A nanobody against the pilotin EptO: reading an interface one mutation at a time

The target is EptO, a GspS-family pilot lipoprotein variant of the type II secretion system from Escherichia coli; the chain shown may be one domain of it. Pilotins of this family help the secretin, the system's outer-membrane channel, reach its place in the membrane.

Target sequence: STVPPSEQLEKMASIVSATRYLKMRCNRSDLPDEQSILNVANRIAIGKGWQSLTQEDIRKHSDDIYVRLTRDSTPEYIKCREFNRRLVPFIGELLARGRG

The binder is a nanobody, a single antibody domain that reaches its target through three loops, CDR1, CDR2 and CDR3. Its residues are numbered sequentially along the chain shown, not by an antibody scheme.

Starting binder sequence: QVQLQESGGGLVQAGGSLRLSCAASGGTISNLHMAWFRQAPGKAREFAAGIHAVSGSTDYEDSVKGRFTISRDNAKNTMYLQMNSLKPEDTAVYYCAARSLTRLFGLRGESEYQYWGKGTQVTVSS

Predicted complex (target, then binder):
């Protein structure tokens, strides 16, 4: 993998942030808490060979992104629609692990 | 509706420098992932450089890495591309592009960009 660490962080933090947005703002109460979301994101990063990322780095950056998502002027229904569409694989992984 | 306007293109000799500007209106650039794409004559438009909205982290196509620097000035709502050590193969129309931070993954995907400038010509003579 040639993906630089900053792009690795941006991707995983964006996934965590958007999933949290789905839970808090898009009626996805079926999604687990933030720690569970972080655990799954971290496992995915490790599986990709992205072992330089720490869970704390992902959490900190995802908090920054989350604040920006809540302040973004895009209509909420569009955010919810786009995040649901884009996060299908991650949500699938997240919910499978939450059942186990 | 975000609108983007490029400026700073022109004719320059090989080895020279140019700075492109992309002024944004109708949206705040700190909330947008932004990029420069370029299209050489007879070729497909390709990613040159991009910058993430929140982190400000950057990505560069290999052929420009070390020579081009993307940056932004949030106070002026303007993105820049500093182009140094220009080569004839850098000749292209350069487009600034922007997308919502809700378009989550990667800077390189041309189809993810919602807003586009009209382009500015850069010509590098040998």
């Amino acid at each position: 993998s040639t993906v630089p660490p900053s792009e690795q962080l941006e991707k995983m933090a964006s996934i965590v942030s958007a999933t949290r947005y789905l839970k808090m703002r898009c009626n996805r109460s079926d999604l687990p808490d933030e720690q569970s979301i972080l655990n799954v994101a971290n496992r995915i990063a490790i599986g990709k060979g992205w072992q330089s990322l720490t869970q704390e780095d992902i959490r900190k950056h995802s908090d920054d992104i989350y604040v920006r998502l809540t302040r973004d002027s895009t209509p909420e229904y569009i955010k919810c629609r786009e995040f649901n569409r884009r996060l299908v694989p991650f949500i699938g992984e997240l919910l499978a692990r939450g059942r186990g | 509706q975000v609108q983007l306007q490029e400026s700073g293109g022109g004719l320059v000799q090989a080895g020279g420098s140019l700075r492109l500007s992309c002024a944004a209106s109708g949206g705040t650039i700190s909330n947008l992932h932004m990029a420069w794409f370029r299209q050489a004559p007879g070729k497909a438009r390709e990613f040159a450089a991009g910058i993430h909205a929140v982190s400000g982290s950057t990505d560069y196509e290999d052929s420009v890495k070390g020579r081009f620097t993307i940056s932004r000035d949030n106070a002026k709502n303007t993105m820049y591309l500093q182009m140094n050590s220009l080569k004839p193969e850098d000749t292209a129309v350069y487009y600034c592009a922007a997308r919502s931070l809700t378009r989550l993954f990667g800077l390189r995907g041309e189809s993810e960009y919602q807003y586009w400038g009209k382009g500015t010509q850069v010509t590098v003579s040998s």

No experiment stands behind what follows: the structures and the effects on binding are all computed.

The site is a helical surface of mixed character. Target residues Ile15, Ala18, Ile65, Leu69, Phe83 and Leu87 offer greasy contact, Glu7, Glu10 and Asp64 bring negative charge, and Lys11, Arg68, Lys79 and Arg86 bring positive charge. In the starting model, binder CDR2 lies over Glu7, Glu10 and the Arg68 region. CDR3 places Leu104 among Ala18, Phe83, Arg86 and Leu87, and its Glu112 forms a salt bridge with Arg86. Each candidate below is compared with the baseline, the best design so far.

The first candidate carries the mutation leucine 107 to histidine, in CDR3, and is predicted to bind the target less tightly than the baseline. Leu107 barely reaches target Glu7, whereas His107 hydrogen-bonds to it and packs against it. The added contacts do not explain the loss; perhaps a greasy side chain simply suits this position better. Leu107 stays.

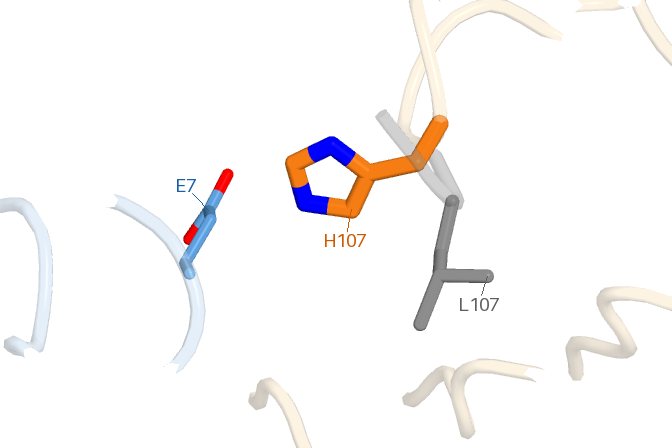
Leucine 107 to histidine beside target Glu7, with the old side chain in gray, the new one in orange and the target residue in blue. Dashes in these pictures mark polar contacts in a single prediction; the text follows the consensus of the predictions, so the two can differ.

It is binding to the target that is assessed for the histidine 52 to leucine candidate, in CDR2, and the model expects it to bind about as strongly as the baseline. His52 hydrogen-bonds to Glu7 and packs on Glu7 and Glu10; Leu52 keeps only the packing on Glu10. Binder Ser55 also loses its hydrogen bond to Glu10, while the backbone of Arg103 gains one to Arg86. These gains and losses may roughly cancel. The baseline keeps His52.

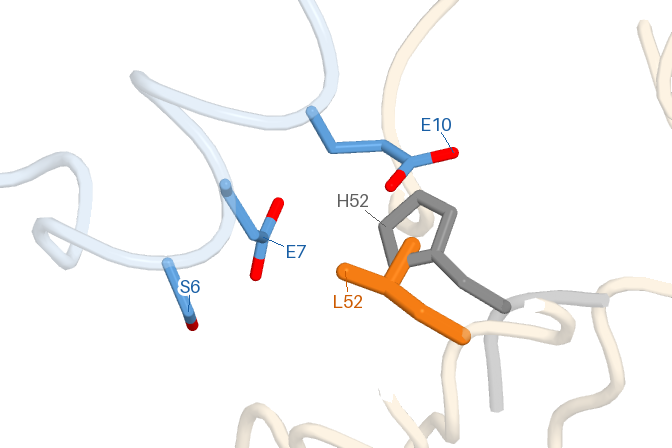
Histidine 52 to leucine, with target residues Ser6, Glu7 and Glu10.

With leucine 101 to isoleucine in place, in CDR3, the binder appears in the prediction to outbind the baseline. Both side chains are greasy and both pack on target Arg68 and Leu69. The visible difference is elsewhere: binder Asn31, in CDR1, gains a hydrogen bond to Arg68, which may contribute. Ile101 is carried forward.

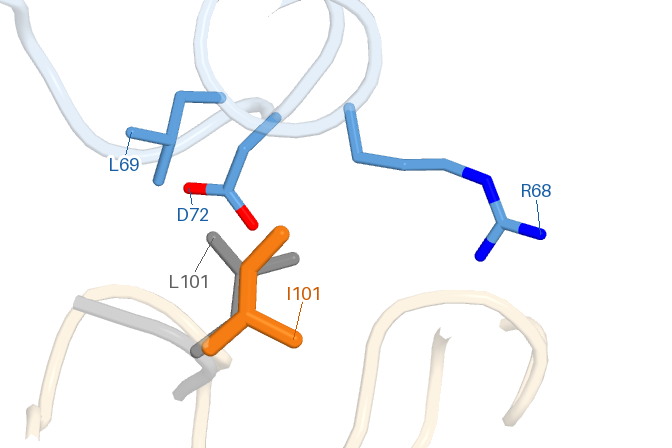
Leucine 101 to isoleucine, with target residues Arg68, Leu69 and Asp72.

Phenylalanine 105 to methionine, in CDR3: predicted binding is flat against the baseline. Phe105 packs on target Lys11, Ile15 and Arg86, while Met105 only grazes Arg86. So much lost contact might be expected to cost something, and the contacts do not show what offsets it. Phe105 is retained.

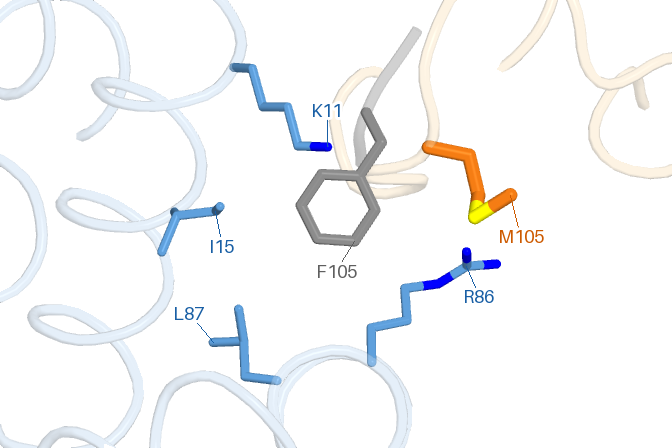
Phenylalanine 105 to methionine, with target residues Lys11, Ile15, Arg86 and Leu87.

For leucine 104 to tyrosine, in CDR3, the predicted effect on binding is strongly unfavorable. Leu104 sits against Ala18, Phe83, Arg86 and Leu87 of the target. With tyrosine, the model finds no placement it can trust, so no new contacts can be read. Tyrosine is larger and more polar, and may not suit the space leucine fills. The baseline is unchanged.

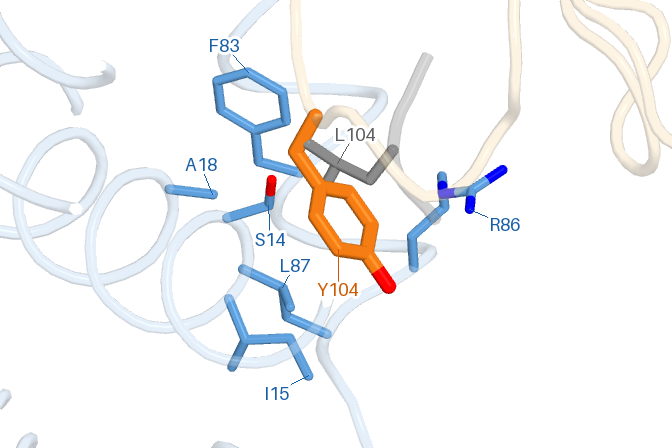
Leucine 104 to tyrosine, with target residues Ser14, Ile15, Ala18, Phe83, Arg86 and Leu87.

As a result of serine 55 to glutamate, in CDR2, predicted affinity decreases sharply. Ser55 is small and hydrogen-bonds to target Glu10. Glutamate would bring a negative charge towards one already there, and repulsion is a likely reason for the drop, though the model gives no reliable pose to confirm it. Ser55 remains.

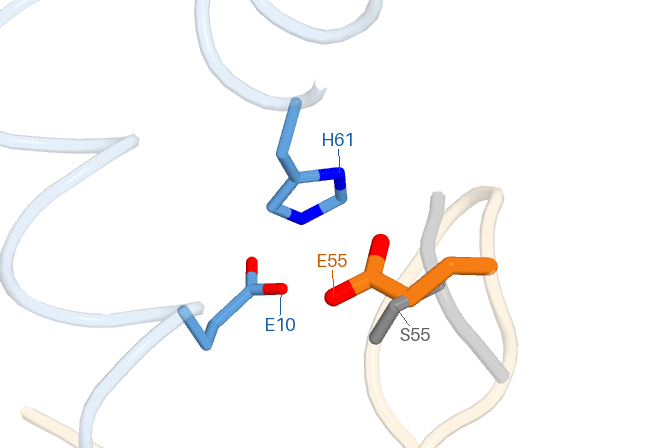
Serine 55 to glutamate, the variant laid onto the earlier design's pose, with target residues Glu10 and His61.

The candidate with glutamate 112 changed to glutamine, in CDR3, is predicted to bind less tightly than the baseline. Glu112 makes a salt bridge with target Arg86; Gln112 still hydrogen-bonds to that arginine but has no charge to pair with it. Leu104 also loses its packing on Arg86. Losing the charge pairing probably accounts for at least part of the decline. Glu112 is kept.

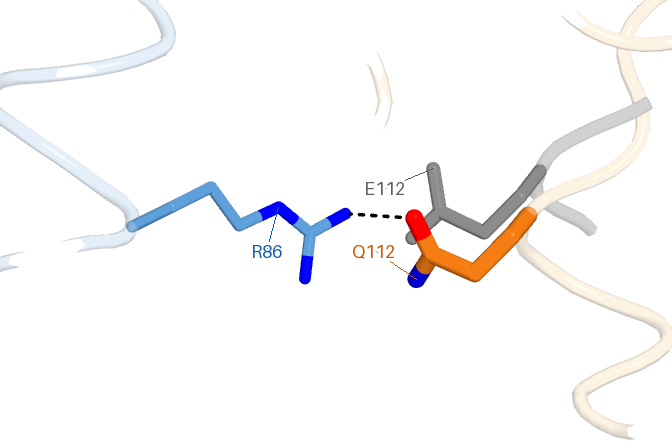
Glutamate 112 to glutamine, with target residue Arg86.

Next, binding is assessed for the alanine 53 to glutamine candidate, in CDR2, and the model expects it to be weaker than the baseline's. Neither side chain does more than brush target Arg68. Around them, the hydrogen bonds to Arg68 from Asn31 and from the backbone of Ser30 disappear, as does the packing of His52 on Glu7. Arg103 gains a backbone hydrogen bond to Arg86 and packing on it, and Leu104 gains packing on Ser14. The longer, polar glutamine may disturb its neighbors more than it helps. Ala53 stays in the baseline.

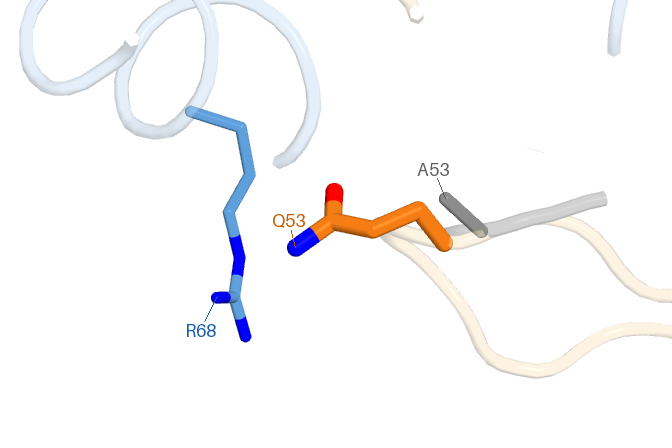
Alanine 53 to glutamine, with target residue Arg68.

With valine 54 to tyrosine in place, in CDR2, the binder appears to underperform the baseline by a wide margin, according to the model. Val54 packs on His61, Asp64, Ile65 and Arg68 of the target. Tyrosine yields no dependable pose, and its much greater bulk may be more than this spot can take. Val54 is retained.

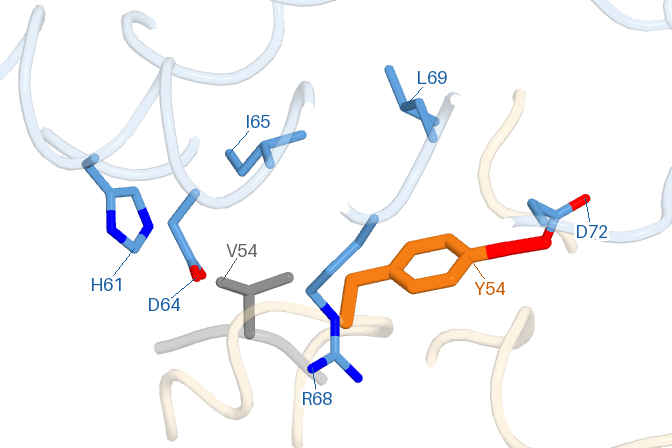
Valine 54 to tyrosine, with target residues His61, Asp64, Ile65, Arg68, Leu69 and Asp72.

Glycine 109 to glutamate, in CDR3: predicted binding is up against the baseline. Neither residue has a lasting contact with the target, and the only recorded change is a loss, that of Phe105 packing on Ile15. The contacts therefore do not explain the gain. Glu109 joins the baseline.

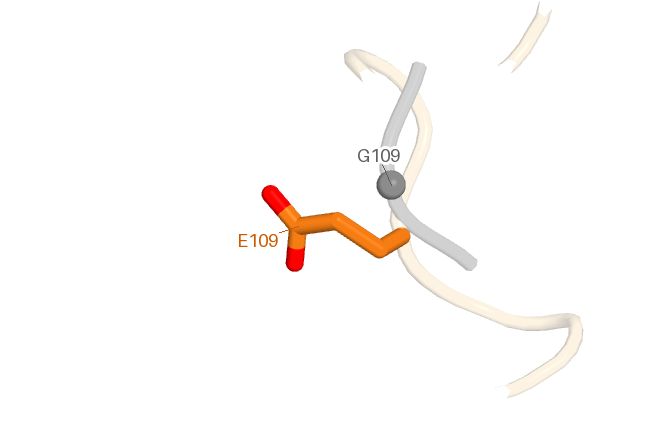
Glycine 109 to glutamate, with no target residue close enough to be drawn.

For arginine 108 to tyrosine, in CDR3, the predicted effect on binding is favorable. Arg108 has no steady partner on the target; Tyr108 packs on Pro4 and Glu7. Nearby, binder His33 gains packing on Glu10, His52 on Ser6 and Asp59 on Pro4, while Thr102 gives up Phe83. An aromatic ring against a proline is a plausible source of the gain. Tyr108 is carried forward.

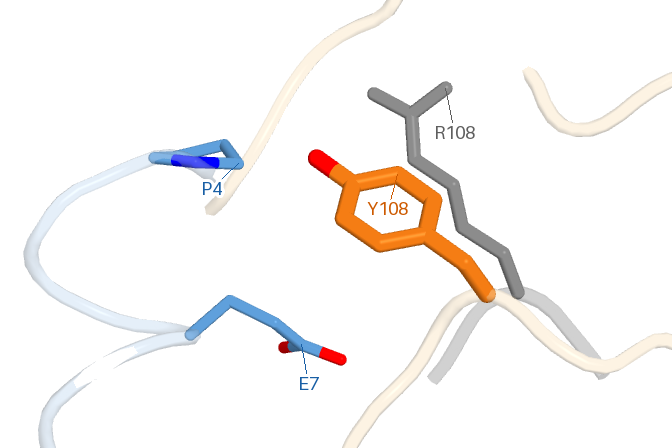
Arginine 108 to tyrosine, with target residues Pro4 and Glu7.

As a result of threonine 102 to serine, in CDR3, predicted affinity decreases. Thr102 packs on target Lys79; Ser102 instead hydrogen-bonds to Asp72 and packs on Thr74. Meanwhile His33 loses Glu10, His52 loses Ser6, and Asp59 loses a hydrogen bond to Ser6. Those losses may outweigh the new bond. Thr102 stays.

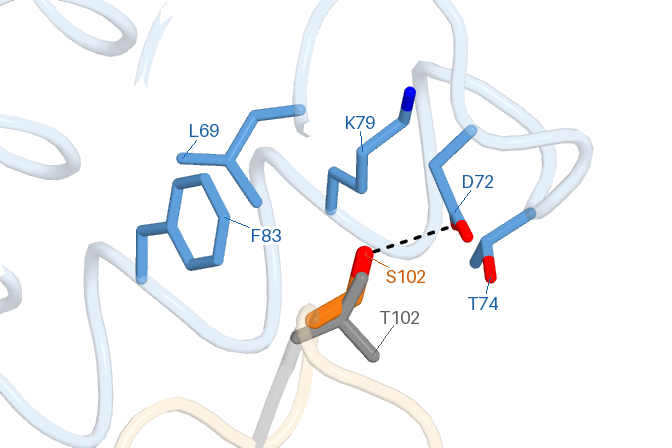
Threonine 102 to serine, with target residues Leu69, Asp72, Thr74, Lys79 and Phe83.

The leucine 107 to proline candidate is predicted to bind less tightly than the baseline. In the current model, the backbone of Leu107 hydrogen-bonds to Glu7, and Pro107 has no steady contact. The backbone bond from Phe105 to Ser14 and the packing of Arg103 on Arg86 also go, though Phe105 gains Lys11. Proline also takes away leucine's flexible greasy side chain, as histidine did, and stiffens the loop. Leu107 is kept.

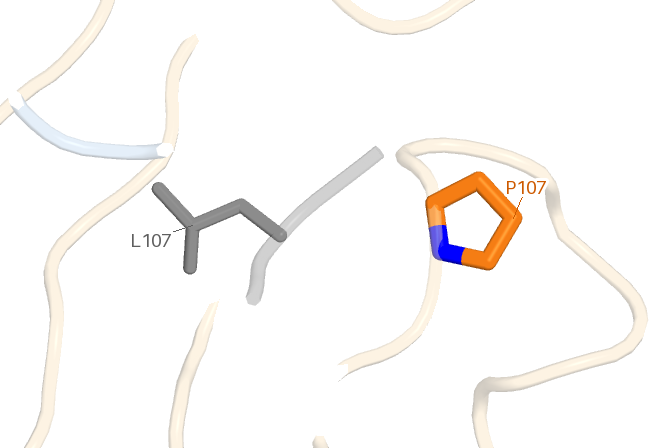
Leucine 107 to proline, the old binder laid onto the new pose, with no target residue close enough to be drawn.

Binding is assessed again at position 104, now for leucine to isoleucine, and the model expects it to be far weaker than the baseline's. Both side chains pack on Ser14, Ala18, Phe83, Arg86 and Leu87. His33 loses Glu10, and His52 loses Ser6 and its bond to Glu7, while Thr102, Phe105 and Leu107 gain packing on Phe83, Lys11 and Glu10. The contacts do not account for so large a drop; leucine and isoleucine differ only in shape, so this position may be exacting about it. Leu104 remains.

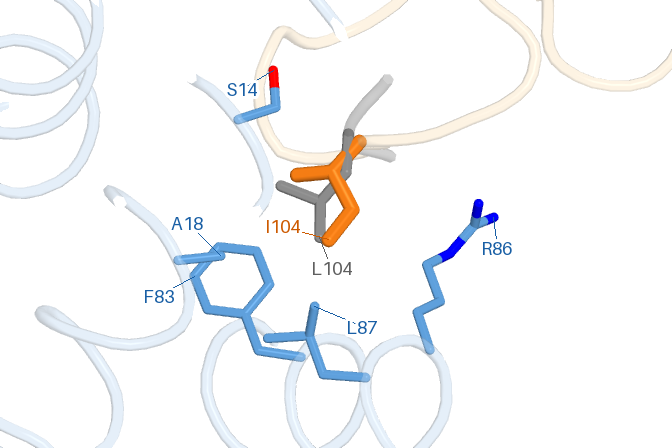
Leucine 104 to isoleucine, with target residues Ser14, Ala18, Phe83, Arg86 and Leu87.

With tyrosine 108 changed to histidine, the binder appears to underperform the baseline in the prediction. His108 loses the packing on Pro4 and Glu7. His33, His52 and Asp59 also lose contacts with Glu10 and Ser6, against gains by Thr102, Phe105 and Leu107 on Phe83, Lys11 and Glu7. The smaller, more polar ring may be a poorer match for Pro4. Tyr108 stays.

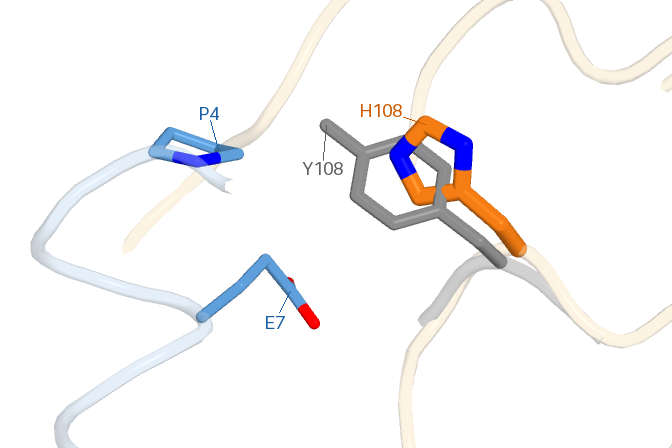
Tyrosine 108 to histidine, with target residues Pro4 and Glu7.

Histidine 52 to tyrosine, in CDR2: predicted binding is up against the baseline. Tyr52 keeps the packing on Ser6 and Glu10 and the hydrogen bond to Glu7, and adds one to the backbone of Glu7. That extra bond, made by a larger aromatic side chain, is a reasonable explanation. Tyr52 enters the baseline.

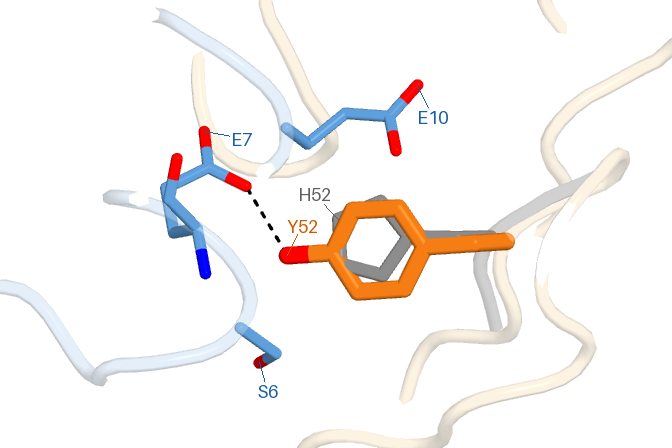
Histidine 52 to tyrosine, with target residues Ser6, Glu7 and Glu10.

This last candidate is the best design overall, predicted to bind far better than the starting binder. It carries four mutations: histidine 52 to tyrosine, leucine 101 to isoleucine, arginine 108 to tyrosine and glycine 109 to glutamate.

Final binder sequence: QVQLQESGGGLVQAGGSLRLSCAASGGTISNLHMAWFRQAPGKAREFAAGIYAVSGSTDYEDSVKGRFTISRDNAKNTMYLQMNSLKPEDTAVYYCAARSITRLFGLYEESEYQYWGKGTQVTVSS

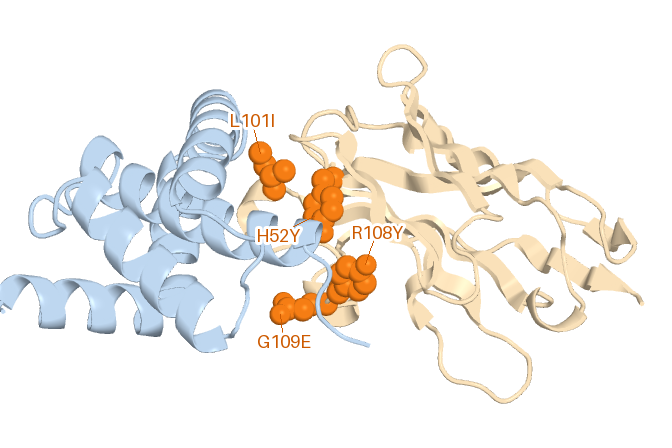
The whole final complex, with the target in pale blue, the binder in pale orange and the side chains that differ from the start as orange spheres.

What does this target want from a binder? The predictions favor a greasy CDR3 core with leucine at 104, where both tyrosine and isoleucine cost heavily, and isoleucine at 101 over Arg68 and Leu69. Near Glu7, they favor aromatic side chains: tyrosine at 108, better than arginine or histidine, and tyrosine at 52, where leucine and histidine came out about level. Glutamate at 112 should keep its charge to pair with Arg86. Small residues suit CDR2 at 53 and 55, and compact valine suits 54; extra bulk at 54, or a negative charge at 55 facing Glu10, is best avoided. Leucine at 107 and threonine at 102 are preferred to the alternatives tried, even where those form new hydrogen bonds. Position 105 is more forgiving, with phenylalanine and methionine about equal, and glutamate at 109 is favored for reasons the contacts do not reveal. The broader lesson is that a new contact is no guarantee of better predicted binding: what it displaces matters too.